Designing a small protein binder against a DUF1566 domain

The site on this DUF1566 domain-containing protein from Burkholderiales is a patch of strands and loops rich in tyrosine, tryptophan and histidine. Such rings offer both greasy faces and polar edges, so a binder has to cover them without stranding their hydrogen-bonding groups.

Target sequence: MTTITLESIKTEHNRLAEVIAAFEVQIKEKRLFSLPEAEIDLNDGEHYAGIIIGKDGASSHHLILLSGEAEEITWANAVEWAVKAGGELPTRREQALLYANLKEQFKPNWYWSCEQHAAHSDYAWCQYFDNGYQINSYKSAALRARAVRRLIIL

Starting binder, 92 residues: MSFTKKAEIKLGNFTVRVFESSDGTKLKIEIEDDDGNKKSHTFPKSVVTLLLQFKKEDGEEIPVMAFYDEATKKLTVILHTDDDKKEEVIDV

Co-folded model of the target and the binder:
């Protein structure tokens, strides 16, 4: 059985005090948002679009616009087309970033996103690249599509 | 399912007709050009926003956007062409 002594109590108290002090220094640090340095190889015809900040525990990622475009394609075919192009259709958040940073790489027309309507499976989201409007379209409509790829930021 | 006409308006060179389904869950938008060509689409009211592609005989695509606000029972219909935007709000 370990005998409790004043010296052993003081030792543990000091150890806790050191942990508390270290924690207090940690929380007094500046509000920092840090990004690791990155060099991203872009293939011919690719464009860097920026960063999508992850939410609710999701990882952030770099967004890269792939070359090539489908001009008149239904949603289901666009999903498959994007995979064959080496990427995926963008999310609505990604389309907003593409509009903000790479609008000139798109026709002023409607482009499919990867997102379906939450309640009605016959409808999917798309974005108008002239003004950034996002709206649903019936999946059998023939819209445009471009693909993106993502690089996770750890 | 039957549909009841709720509105008919002129929006640019087009006549836009709005119908509601007998169970009140769906709307139908019909667009007619000056030559009498008609296109329509029926959609659930719970699809809050909708893009329609209306193709004329000459191949020109005329996108129509519809925005339904269940709280106010108002449908906004927008024709957005290259050179012009025409918009109307319809009580449904």
């Amino acid at each position: 059985m370990t005998t409790i002594t004043l010296e052993s109590i003081k030792t543990e108290h000091n150890r806790l005090a050191e942990v508390i002090a270290a924690f207090e220094v940690q929380i007094k640090e500046k509000r920092l948002f840090s990004l690791p340095e990155a060099e991203i190889d872009l293939n011919d015809g690719e464009h860097y679009a920026g960063i999508i900040i992850g939410k609710d525990g999701a990882s952030s990622h770099h967004l890269i616009l792939l070359s090539g475009e489908a001009e008149e394609i239904t949603w289901a075919n666009a999903v498959e087309w994007a995979v064959k192009a080496g990427g995926e259709l963008p999310t609505r958040r990604e389309q907003a970033l593409l509009y903000a940073n790479l609008k000139e790489q798109f026709k002023p027309n409607w482009y499919w996103s990867c997102e379906q309507h939450a309640a009605h499976s016959d409808y999917a989201w798309c974005q108008y690249f002239d003004n950034g409007y996002q709206i649903n379209s019936y999946k059998s409509a023939a819209l445009r599509a471009r693909a993106v790829r993502r690089l996770i930021i750890l | 399912m039957s549909f009841t006409k709720k509105a008919e308006i002129k929006l640019g060179n087009f006549t836009v007709r709005v119908f509601e389904s007998s169970d009140g869950t769906k709307l139908k938008i019909e667009i007619e050009d000056d030559d009498g060509n008609k296109k329509s689409h029926t959609f659930p009211k719970s699809v809050v926003t909708l893009l329609l592609q209306f193709k004329k005989e000459d191949g020109e695509e005329i996108p129509v956007m519809a925005f339904y606000d269940e709280a106010t029972k108002k449908l906004t219909v927008i024709l957005h062409t290259d050179d012009d935007k025409k918009e109307e709000v319809i009580d449904v």

All structures and binding outcomes here come from computation, and none has been measured. Each candidate is compared with the parent, the best design up to that point. Target residues are labelled as such, and all others belong to the binder.

The first candidate is T49S, in strand 5. T49 rests against target I135 and hydrogen-bonds through its backbone to target N136. The mutation may render the binder more potent than the parent, and it is carried forward. Serine keeps both contacts and adds a hydrogen bond to target N136, perhaps because the hydroxyl turns more freely without a neighbouring methyl group.

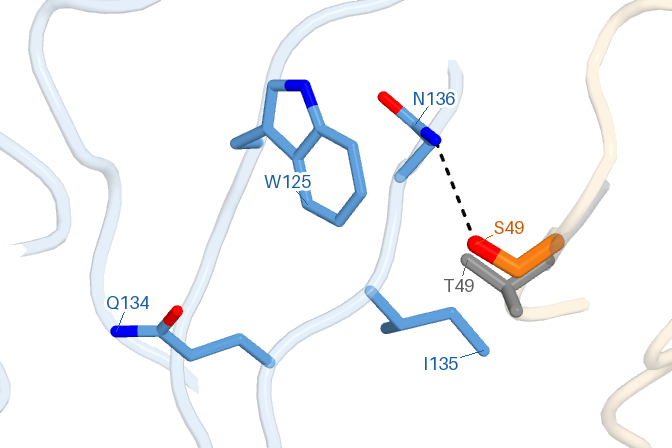
T49S beside target W125, Q134, I135 and N136, with the old side chain gray, the new one orange and the target's residues blue. Dashes in these pictures mark polar contacts in a single prediction; the text follows the consensus of the predictions, so the two can differ.

Next is H41N + T42I + L51Q. In strand 4, H41 lies against target Y138, to which T42 makes a backbone hydrogen bond. L51 covers target W110 and I135 and pairs its backbone with target N136. Checked in silico, this looks like a large downgrade and is dropped. The model cannot place the binder reliably. A polar amide on a hydrophobic patch is a plausible cause, though the three mutations cannot be separated.

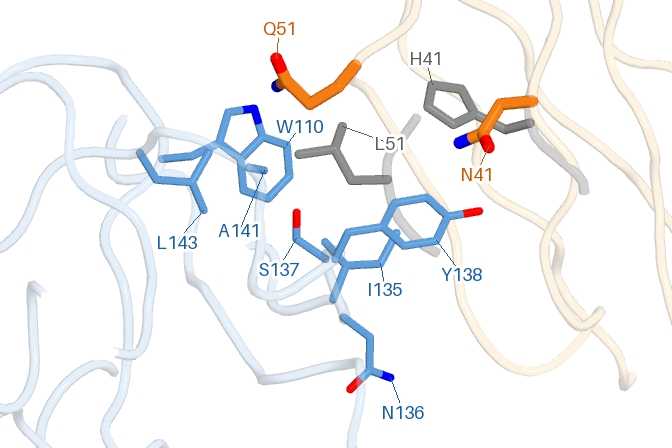
L51Q and H41N, laid onto the parent's pose, with target W110, I135, N136, S137, Y138, A141 and L143.

H80K changes a strand 7 residue with no lasting hold on the target. The variant shows essentially unchanged predicted binding, so the parent stays. Lysine finds no partner either. The added S49 hydrogen bond disappears, which suggests that this bond is not decisive alone.

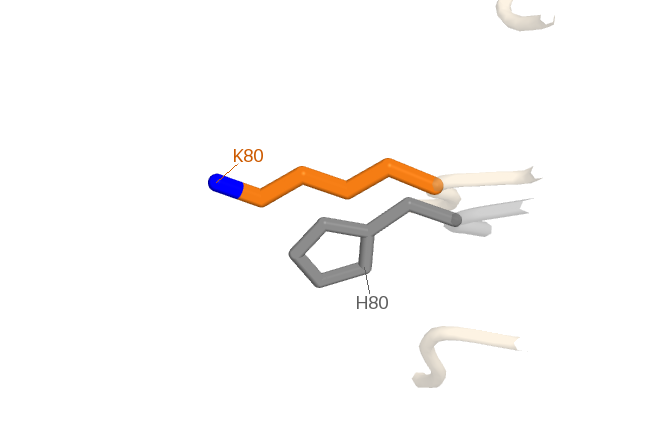
H80K, with no target residue near enough to draw.

Q53W replaces a strand 5 glutamine that grazes target A141 and L143. It may render the binder less potent and is not kept. The tryptophan does settle against target W110 and L143, so the contacts do not explain the loss.

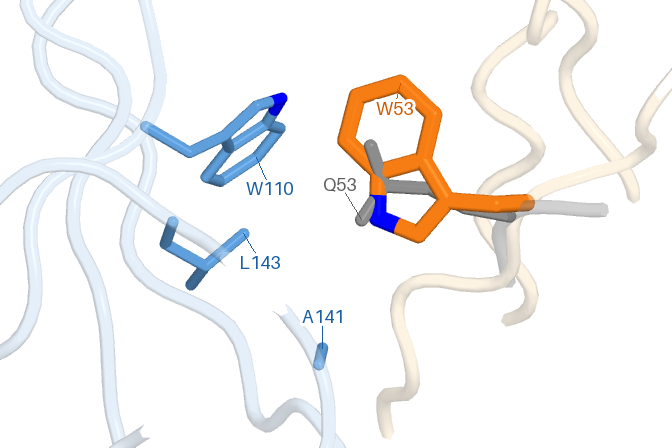
Q53W with target W110, A141 and L143.

In P44D + V47I, the proline sits against target H120. The loop residue V47 touches target H120, Y123 and N136 and makes a backbone hydrogen bond to target H117. In silico the pair looks like a downgrade and is set aside. D44 still meets target H120, and F67 gains target Y133. I47 touches target H117, H120 and Y123 but loses the backbone bond and target N136, while S49 loses its added bond. A larger side chain or the loss of proline's rigidity may shift the loop.

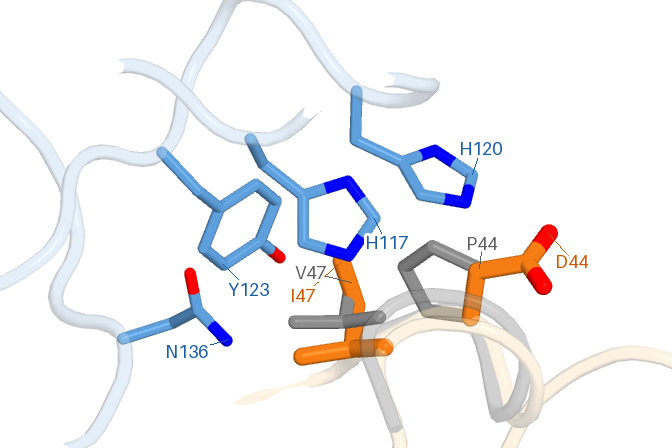
V47I and P44D with target H117, H120, Y123 and N136.

T42F + F43W + L52W enlarges three strand residues. T42 has its backbone bond to target Y138, F43 brushes target Y123 and Y138, and L52 brushes target Y138. The variant shows much poorer predicted binding and is discarded. F42 and W52 make no stable contact, and W43 only skims target Y123. H41 also loses target Y138, and V47 its backbone bond. The added bulk probably disturbs how the strands sit.

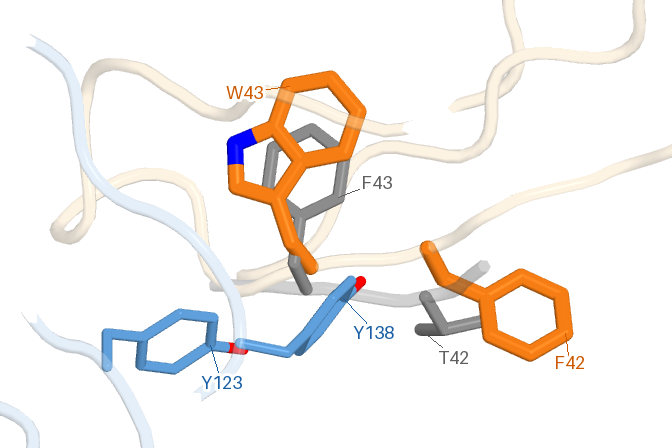
T42F and F43W with target Y123 and Y138.

H41M + P44T + S49R alters the residues that meet target Y138, target H120, and target I135 and N136, respectively. These mutations may render the binder far less potent, and the parent stands. No dependable complex emerges. Arginine may be too long for a spot that suits serine, but two ring contacts are altered at the same time.

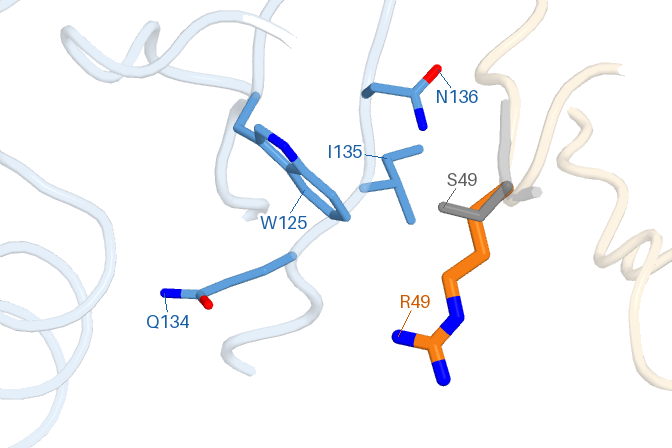
S49R with target W125, Q134, I135 and N136.

T42V + P44D + V47F returns to the backbone bond with target Y138, the proline against target H120 and the valine among target H117, H120, Y123 and N136. Checked in silico, it looks like a large downgrade and is dropped. V42 only grazes target Y138, D44 loses contact, and F47 retains only target H120. S46 and S49 each lose a hydrogen bond, although F67 gains target Y133. The loop again seems intolerant of extra bulk, but both candidates that enlarge V47 also carry P44D.

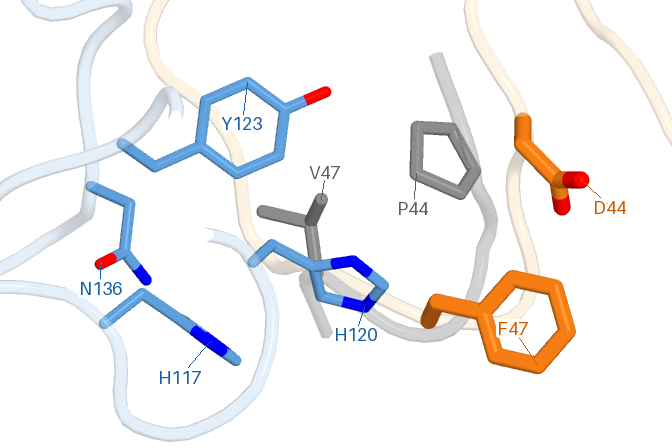
V47F and P44D with target H117, H120, Y123 and N136.

S46L changes a loop serine that touches and hydrogen-bonds to target H120. The variant shows much poorer predicted binding and is not kept. This one mutation leaves the model without a trustworthy placement. Leucine cannot hydrogen-bond to the imidazole through its side chain and needs more room, and either could account for the loss.

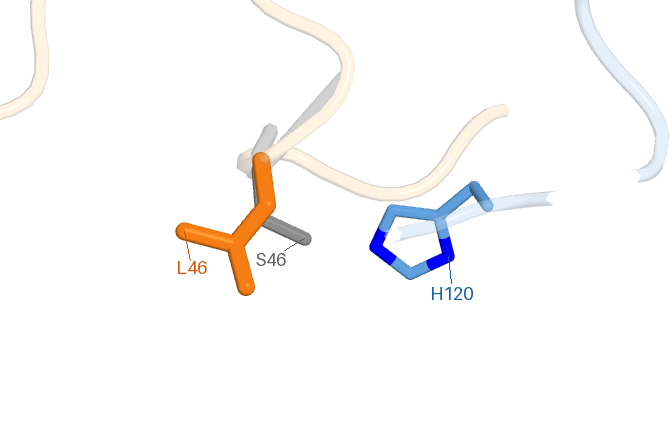
S46L with target H120.

N37K + P63A changes residues in strands 4 and 6, neither in steady contact with the target. The pair may render the binder more potent, and it becomes the parent. K37 stays unengaged and A63 just reaches target W110. K39 gains a hydrogen bond to target Y138, while L50 loses a contact with target S137. Removing a proline could relax strand 6, but neither mutation is tested alone.

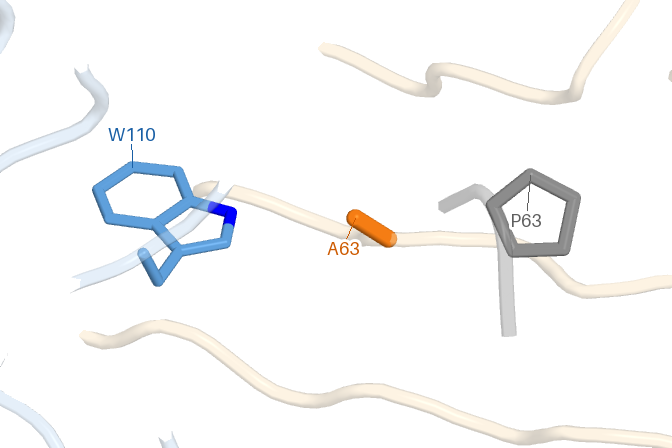
P63A with target W110, the earlier binder laid onto the new pose.

H41I + S46L + L50I follows. In this parent H41 hydrogen-bonds to target Y123 and lies against target Y138, S46 bonds to target H120, and L50 leans on target Y123. In silico this looks like a large downgrade and is set aside. The binding pose is uncertain. Two hydrogen-bonding side chains are gone, and S46L alone had a similar effect earlier, so little can be inferred about the isoleucines.

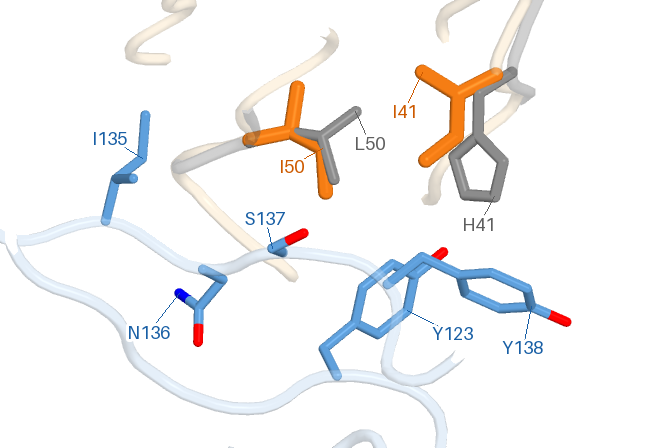
L50I and H41I with target Y123, I135, N136, S137 and Y138.

E60K + H80K introduces two lysines. E60, in strand 6, has no regular partner on the target, and H80 now grazes target Y128. The variant shows better predicted binding and is carried forward. K80 hydrogen-bonds to target Y128, L50 regains target S137, and K60 makes no stable contact. Since H80K was neutral in an earlier parent, the gain may come from E60K, from the added positive charge overall, or from a pose that now lets K80 reach the tyrosine.

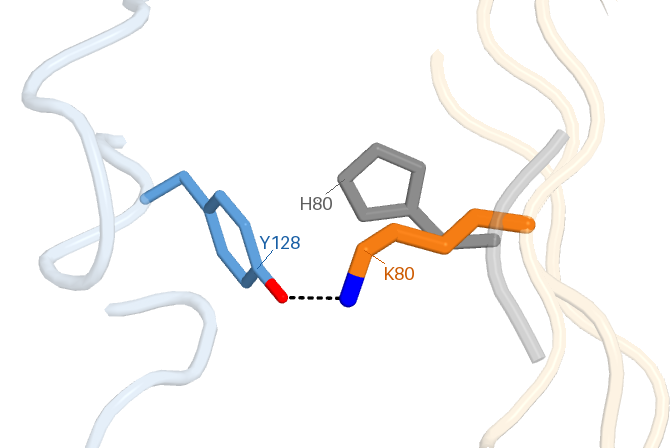
H80K with target Y128.

K10T + V48L + F54L changes strand 1, the loop and strand 5, at positions without steady target contacts. The set may render the binder more potent, and it becomes the parent. None of the new side chains engages the target. However, F43 now rests on target Y123 and K80 on target Y128, and S49 trades a bond from its own backbone for one to the backbone of target N136. L50 loses target S137. The effect is probably indirect, perhaps through the binder's internal packing.

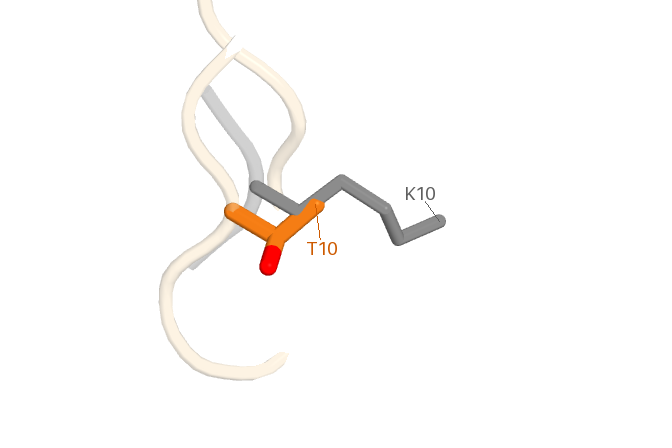
K10T, with no target residue within drawing range.

I78M replaces a strand 7 isoleucine that skims target Y133. Checked in silico, it looks like a wash, so the parent stays. The longer methionine does lie against the ring, but its flexibility may offset the added contact.

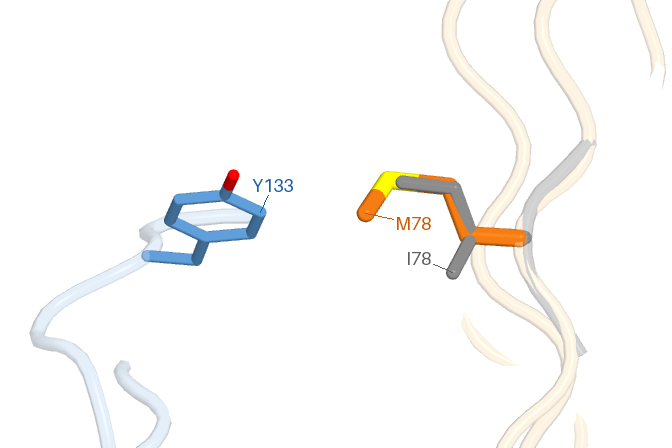
I78M with target Y133.

L50E + K85E + I90V changes the leucine against target Y123 and two strand 8 residues that do not engage the target. The variant shows much poorer predicted binding and is discarded. E50 only brushes target Y123, I135, N136 and Y138, and the strand 8 positions stay unengaged. H41 loses its bond to target Y123, while K80 gains a salt bridge with target D130. The likeliest cause is a carboxylate in a place that suits a hydrophobic group, although L50E is not tested alone.

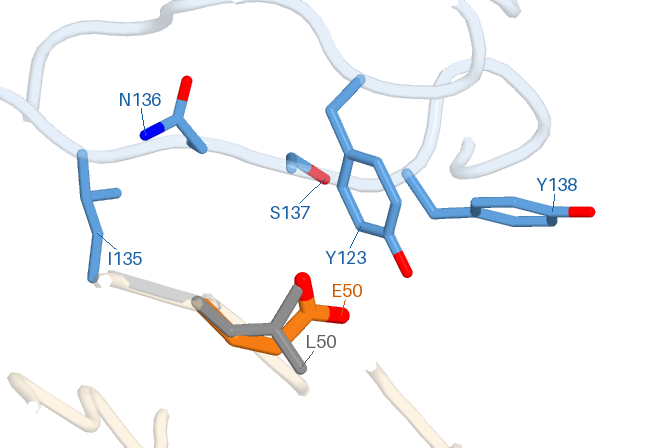
L50E with target Y123, I135, N136, S137 and Y138.

The best design overall carries K10T + N37K + V48L + T49S + F54L + E60K + P63A + H80K. It is predicted to bind far better than the start, with a confidently modelled interface.

Final binder: MSFTKKAEITLGNFTVRVFESSDGTKLKIEIEDDDGKKKSHTFPKSVLSLLLQLKKEDGKEIAVMAFYDEATKKLTVILKTDDDKKEEVIDV

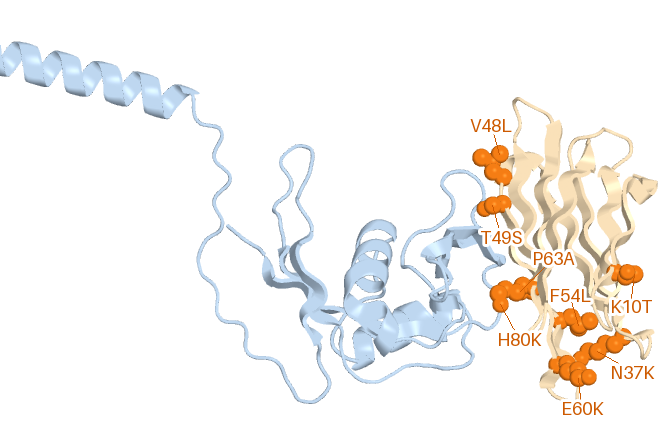
The final complex, with the target pale blue, the binder pale orange and side chains that differ from the start as orange spheres.

The predictions favor a binder that pairs its backbone with target N136 through L51 and sets a small hydroxyl beside it at S49. They favor hydrophobic cover from L51, M65 and F67 over the patch formed by target W110 and I135, and from F43, V47 and L50 around target Y123, with H41 supplying both ring contact and a hydrogen bond. At target H117 and H120 they favor a compact turn of P44, S46 and V47, with the clearest evidence for serine at 46. K80 suits target Y128 in the later designs.

The predictions disfavor leucine at 46 and tryptophan at 53. On the weaker evidence of combined mutations, they also disfavor bulk at 42, 43, 47, 49 and 52, polar groups at 50 and 51, and replacing H41 or P44. Extra contact alone does not bring better predicted binding here, and most of the favored mutations lie outside the central interface and leave its main contacts in place.